The target was glutathione S-transferase class-mu 26 kDa isozyme 7 from Fasciola hepatica, specifically its N-terminal domain: PAKLGYWKIRGLQQPVRLFLEYLGEEYEEHLYGRNDREKWLGDKFNMGLDLPNLPYYIDDKCKLTQSVAIMRYIADKHGMLG

The starting design was a 73-residue minibinder: DKAKAVNKFFDELEQELNEIRAEQKKDKKSKGASFMDFFFDDDDYPYPSDDDMRIFEKYAKVAEKALIKLLKS

Predicted structure:
Amino acid sequence: PAKLGYWKIRGLQQPVRLFLEYLGEEYEEHLYGRNDREKWLGDKFNMGLDLPNLPYYIDDKCKLTQSVAIMRYIADKHGMLG
Amino acid sequence: DKAKAVNKFFDELEQELNEIRAEQKKDKKSKGASFMDFFFDDDDYPYPSDDDMRIFEKYAKVAEKALIKLLKS
């Protein structure tokens, strides 16, 4: 399943979650709360992200940050970009 | 057509993100919330402030509404 990472809030990741739910794609979430500094610093540069940031999206073919880039990728892989 | 509607949707999202960037700049001028494409070297943990959370929630509602509209079209 795809892996999503973000703060423990709705924010920029919320449309990504809704989009995946609508499309029926399975995903798991890695959430970073107020007290998860070491968890994030341990993950930040160790997941293969070109531009490490939150939110992130990882599947077997792609590792992305930037919420709109993530949305465009999902749309593209489902043939929605034309 | 569908591709045109999708492009318009993404234009709306980019516009909303730009407005959020401007709003954060006005509001606090600190290092800002991490949802933007901003890297801090060995930076502190940029967990969202209460003000950032309000701004992000506003965006979430607008983005969800736009997405639902697109998916129904």

The site combined a largely hydrophobic helical face (target Pro15, Leu18, Phe19, Tyr22, Val68 and Met71) with the stretch from Trp7 to Leu12 and a region around Arg34 and Arg37. Binder helices 1 and 3 covered the helical face, helix 2 lay near target Asn53 and Gln66, and an acidic, tyrosine-bearing loop reached target Trp7. All structures and binding effects described here were computed, and none was measured.

## Variant 1: Tyr59→Met and Leu71→Ile

In helix 3, Tyr59 rested on target Leu12, and Leu71 on target Phe19 and Tyr22. So here was the deal with this variant: it was predicted to bind worse than its parent, the starting design. Met59 found no steady partner and Ile71 kept only Tyr22. Thinner hydrophobic coverage probably hurt, though either mutation could have been responsible.

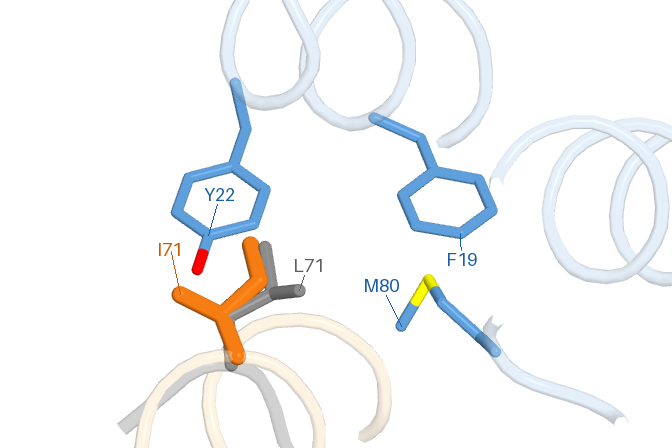
Leu71→Ile near target Phe19, Tyr22 and Met80, with the old side chain gray, the new one orange and target residues blue. The close-ups each come from a single predicted structure, whose polar contacts are dashed; the discussion ignores those that don't recur across predictions.

## Variant 2: Phe40→Tyr

Phe40, in the loop, only grazed target Lys44. In terms of predicted binding, tyrosine left the binder on par with the parent sequence, which was retained. Tyr40 made no lasting contact, so its hydroxyl apparently had little to offer.

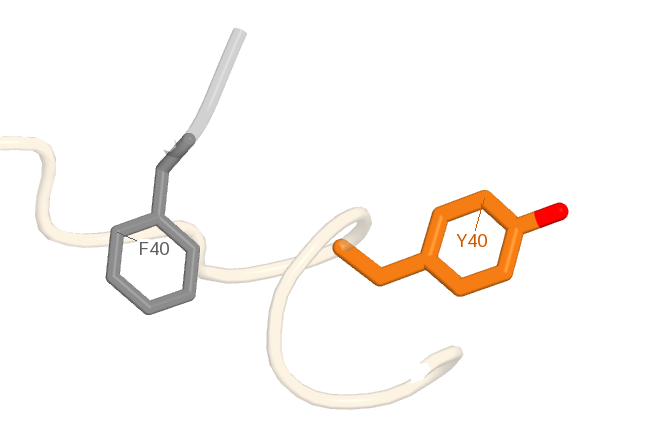
Phe40→Tyr, with no target residue close enough to draw.

## Variant 3: Phe10→Ala and Leu67→Ala

Phe10, in helix 1, lay against target Val68, Met71, Arg72, Ala75 and Leu81. Leu67, in helix 3, covered target Pro15, Leu18, Phe19 and Met71. The computed outcome was a large loss of binding, and the variant was dropped. The binder could no longer be placed reliably, presumably because cutting both side chains to methyls hollowed out the hydrophobic interface.

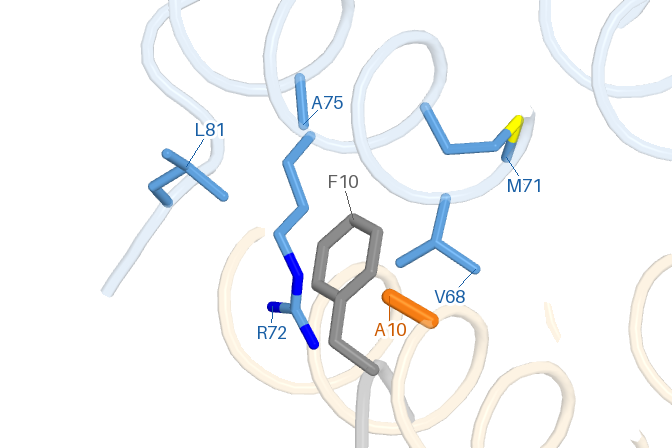
Phe10→Ala with target Val68, Met71, Arg72, Ala75 and Leu81.

## Variant 4: Leu67→Met

Leu67, on that same patch around target Pro15 and Phe19, was now mutated alone. With methionine, the binder was predicted to bind tighter, and this became the parent sequence. Met67 lay on target Leu18 and Tyr22, while binder Val6 and Phe9 gained target Phe19. The flexible, unbranched side chain may have let helix 1 settle into that space.

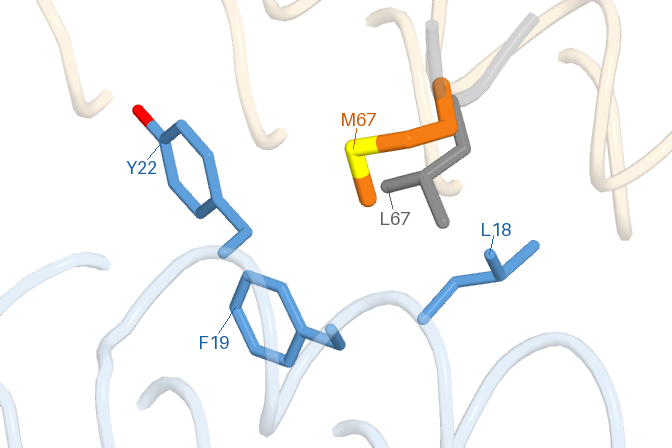
Leu67→Met with target Leu18, Phe19 and Tyr22.

## Variant 5: Tyr47→Ile and Phe56→Ile

Loop residue Tyr47 sat against target Trp7, Gly33 and Arg34, and Phe56 of helix 3 against target Ile9 and Gly11. When both isoleucines were introduced, modelled binding weakened sharply, so neither was kept. Ile47 met target Arg37 instead, Ile56 met target Leu12, and the binder shifted, taking helix 1 off target Phe19. Losing a broad ring beside Trp7 and adding β-branching to a helix were both plausible causes.

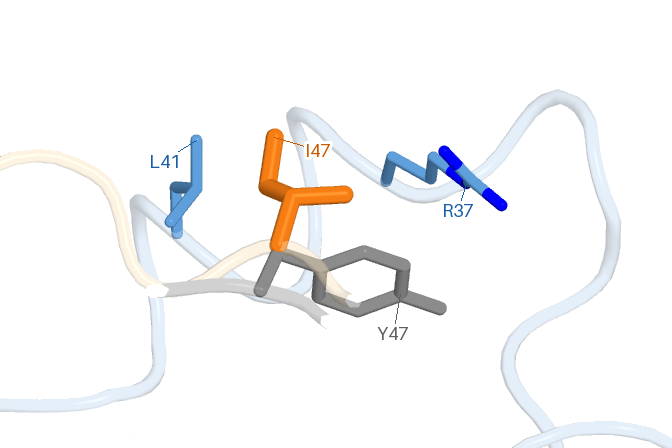
Tyr47→Ile with target Arg37 and Leu41.

## Variant 6: Leu17→Trp and Asp37→Ser

Leu17, in helix 1, now just brushed target Leu12 and Val68, and Asp37, in helix 2, had no stable partner. This variant was predicted to bind worse and was set aside. Neither new residue engaged the target, and the contacts did not explain the decline.

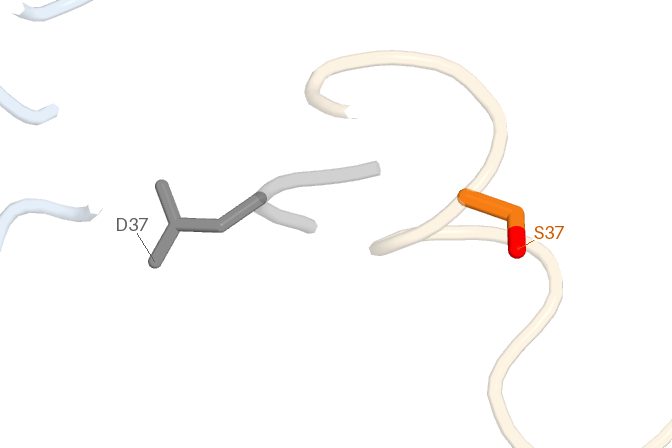
Asp37→Ser, with no target residue within drawing range.

## Variant 7: Phe10→Leu and Phe56→Leu

Phe10 now contacted target Phe19, Met71, Arg72 and Ala75, while Phe56 lay on target Ile9 and Gly11. For predicted binding, the leucines made the binder superior to the parent sequence, which it replaced. Leu10 kept Met71, and Leu56 spanned target Ile9 and Leu12. Binder Asn7 gained hydrogen bonds to the backbone of target Met80 and Gly82. Smaller but still hydrophobic side chains perhaps seated the helices better, although their contributions could not be separated.

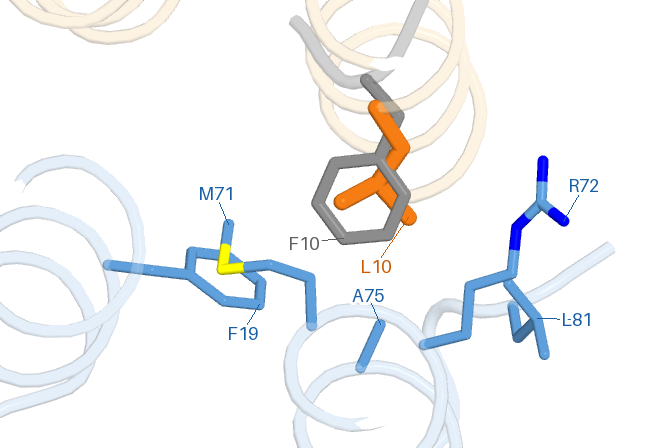
Phe10→Leu with target Phe19, Met71, Arg72, Ala75 and Leu81.

## Variant 8: Asp44→Ser

Asp44, in the loop, formed a salt bridge with target Arg37 and touched target Leu41. The outcome was no real change in predicted binding, and the parent stood. Ser44 held no contact, and binder Tyr45 left target Trp7 while Pro46 gained target Arg37. The salt bridge seemed dispensable, as solvent-exposed ones often are.

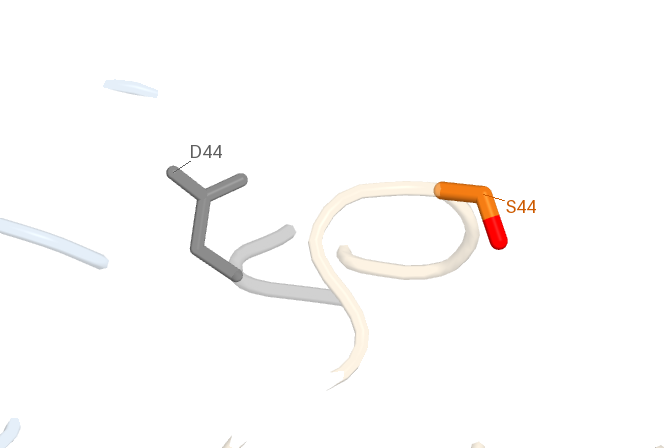
Asp44→Ser, with no target residue near enough to show.

## Variant 9: Asp37→Thr and Tyr45→Asp

In this parent, Asp37 hydrogen-bonded to target Asn53, Gln66 and Ser67. Tyr45 lay among target Trp7, Asp36, Arg37 and Trp40 and hydrogen-bonded to the Gly33 backbone. After these mutations, the binder was expected to bind as before, and they were not adopted. Thr37 lost its partners, but Asp45 formed a salt bridge with target Lys44, possibly offsetting the lost aromatic packing.

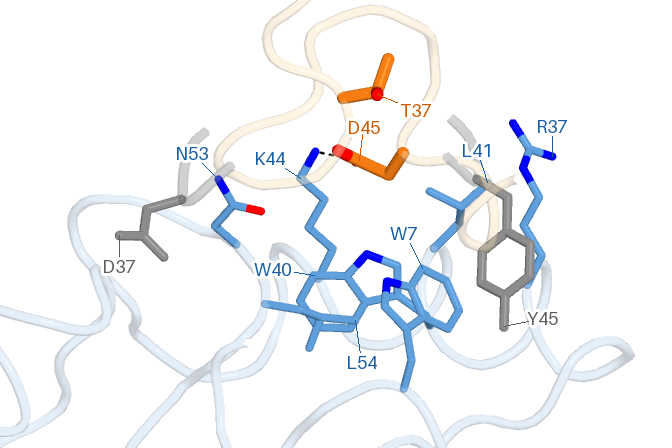
Tyr45→Asp and Asp37→Thr with target Trp7, Arg37, Trp40, Leu41, Lys44, Asn53 and Leu54.

## Variant 10: Leu70→Tyr

Leu70, near the end of helix 3, leaned on target Tyr22. When tyrosine was introduced, computed binding weakened, and leucine stayed. Tyr70 made no persistent contact, and binder Asn7 lost its hydrogen bonds to the target backbone. The larger, rigid ring probably fitted poorly and disturbed the neighbouring helix.

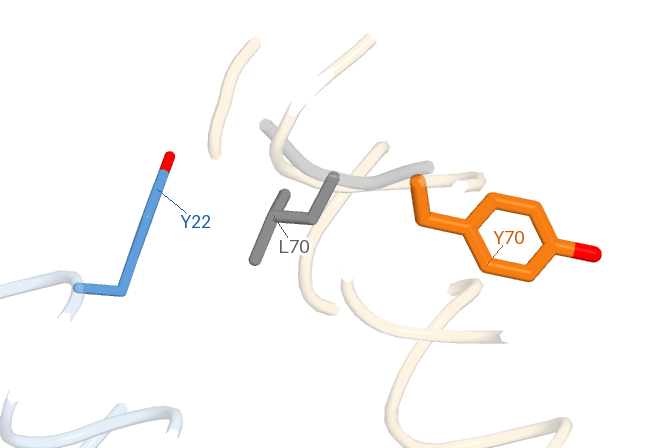
Leu70→Tyr beside target Tyr22.

## Variant 11: Ala63→Asn

Ala63, midway along helix 3, faced target Pro15. Here was the deal with asparagine: it was predicted to bind far worse, and was rejected. Asn63 lost Pro15, and binder Val6 came away from target Phe19 and Met80. The spot likely had little room for anything larger than a methyl, and a proline ring offers an amide no hydrogen bond.

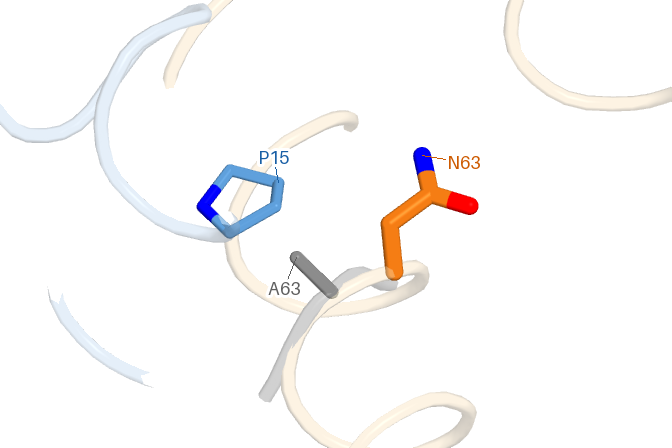
Ala63→Asn beside target Pro15.

## Variant 12: Asp44→Glu and Pro46→Ile

Asp44 paired with target Arg37, and Pro46 rested on target Trp7. In predicted binding, the variant was level with the parent sequence, which remained in place. Glu44 only skimmed target Trp40 and Lys44, and Ile46 hardly reached Trp7, again suggesting a forgiving stretch of loop.

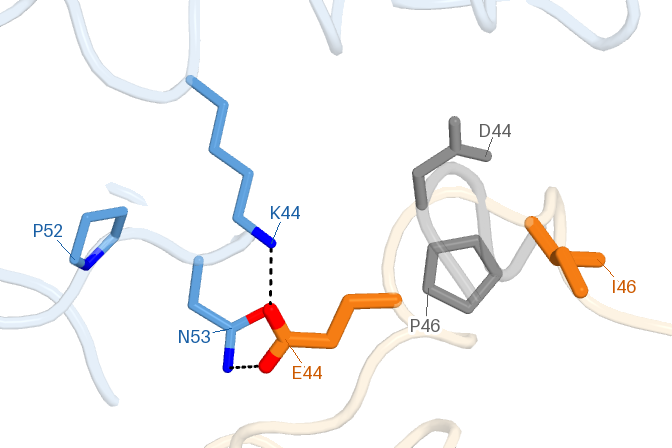
Asp44→Glu and Pro46→Ile with target Lys44, Pro52 and Asn53.

## Variant 13: Pro48→Ser and Ala63→Met

Pro48, in the loop, touched target Trp7, and Ala63 touched target Pro15. The modelled outcome was a large loss of binding, and both mutations were discarded. Ser48 had no steady partner. Met63 still reached Pro15, but binder Asn7 and Phe9 lost their hold on the target backbone and Phe19, respectively. Given the asparagine result, bulk at 63 was the likelier culprit, though Ser48 may have contributed.

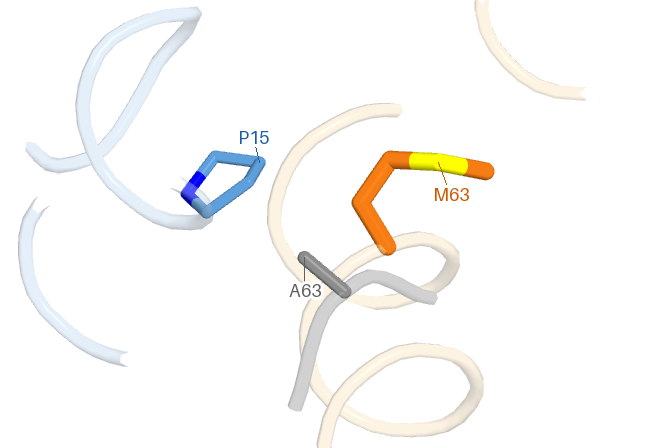
Ala63→Met beside target Pro15.

## Variant 14: Asp37→Thr and Phe39→His

Asp37 bonded to target Asn53, Gln66 and Ser67, while loop residue Phe39 lightly touched target Pro52 and Asn53. Afterwards, the binder was predicted to bind much as before, so the parent was unchanged. Both new residues made only glancing contact around target Asn53, suggesting that the Asp37 network added little net stability.

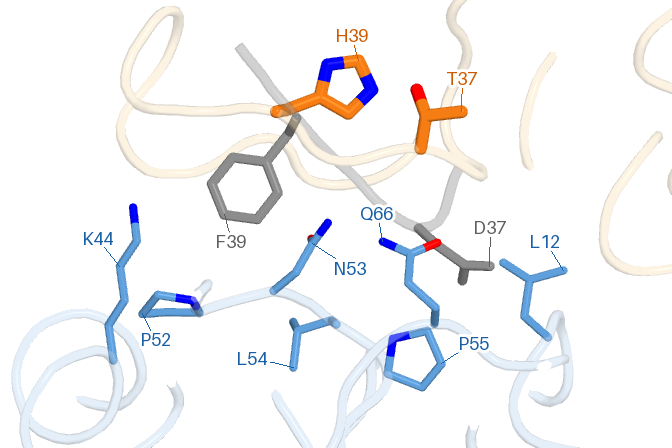
Asp37→Thr and Phe39→His with target Leu12, Lys44, Pro52, Asn53, Leu54, Pro55 and Gln66.

## Variant 15: Phe40→Gln and Pro48→Asp

Phe40 had no regular target partner, and Pro48 lay on target Trp7. When these mutations were introduced, predicted binding improved, and both were carried forward. Gln40 merely brushed target Asn53, and Asp48 target Arg37. However, binder Asp44, Tyr45 and Tyr47 gained hydrogen bonds involving the main chain, to target Trp7, Arg34 and Lys8, respectively. The benefit probably came from a rearranged loop, perhaps freed by losing the proline, but neither mutation was tested alone.

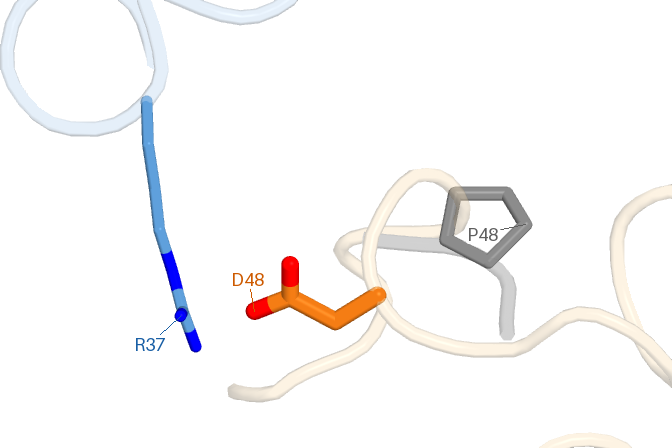
Pro48→Asp near target Arg37.

## Variant 16: Pro46→Arg and Tyr59→His

Pro46 sat on target Trp7, and Tyr59 covered target Leu12 and Pro15. This variant was predicted to bind far worse and was not kept. Arg46 came close to target Arg37, His59 made no steady contact, and the binder shifted. Charge repulsion and lost hydrophobic cover could each have contributed.

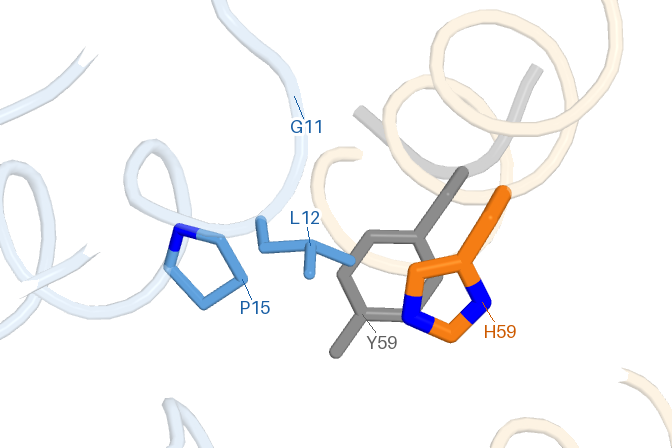
Tyr59→His with target Gly11, Leu12 and Pro15.

## What the target wanted

The best design was variant 15, carrying Phe10→Leu, Phe40→Gln, Pro48→Asp, Phe56→Leu and Leu67→Met. It had a confidently modelled interface and was predicted to bind far better than the start.

Its sequence was: DKAKAVNKFLDELEQELNEIRAEQKKDKKSKGASFMDFFQDDDDYPYDSDDDMRILEKYAKVAEKAMIKLLKS

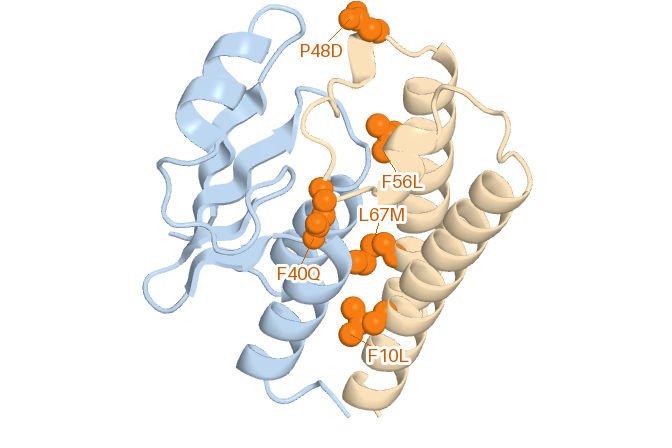
The final complex, with the target pale blue, the binder pale orange and side chains differing from the start as orange spheres.

The predictions favored closely fitted hydrophobic side chains on the binder's helices: leucine at 10 against target Met71, leucine at 56 by target Leu12, methionine at 67 over target Leu18 and Tyr22, and leucines at 70 and 71 beside Tyr22. Position 63 did best with a small alanine against target Pro15. Tyr59 over target Leu12 and Pro15, and Tyr47 against target Trp7, looked worth keeping, though both were only changed in pairs.

Among polar contacts, the best model had Asn7 and the loop tyrosines bonding to the target backbone, and the untested Glu57 and Glu64 pairing with target Arg10. Polar Gln40 and Asp48 were favored together, while positions 37, 39 and 44 appeared permissive. The predictions argued against bulk at 63, tyrosine at 70, alanine at both 10 and 67 and, more tentatively, positive charge near target Arg37.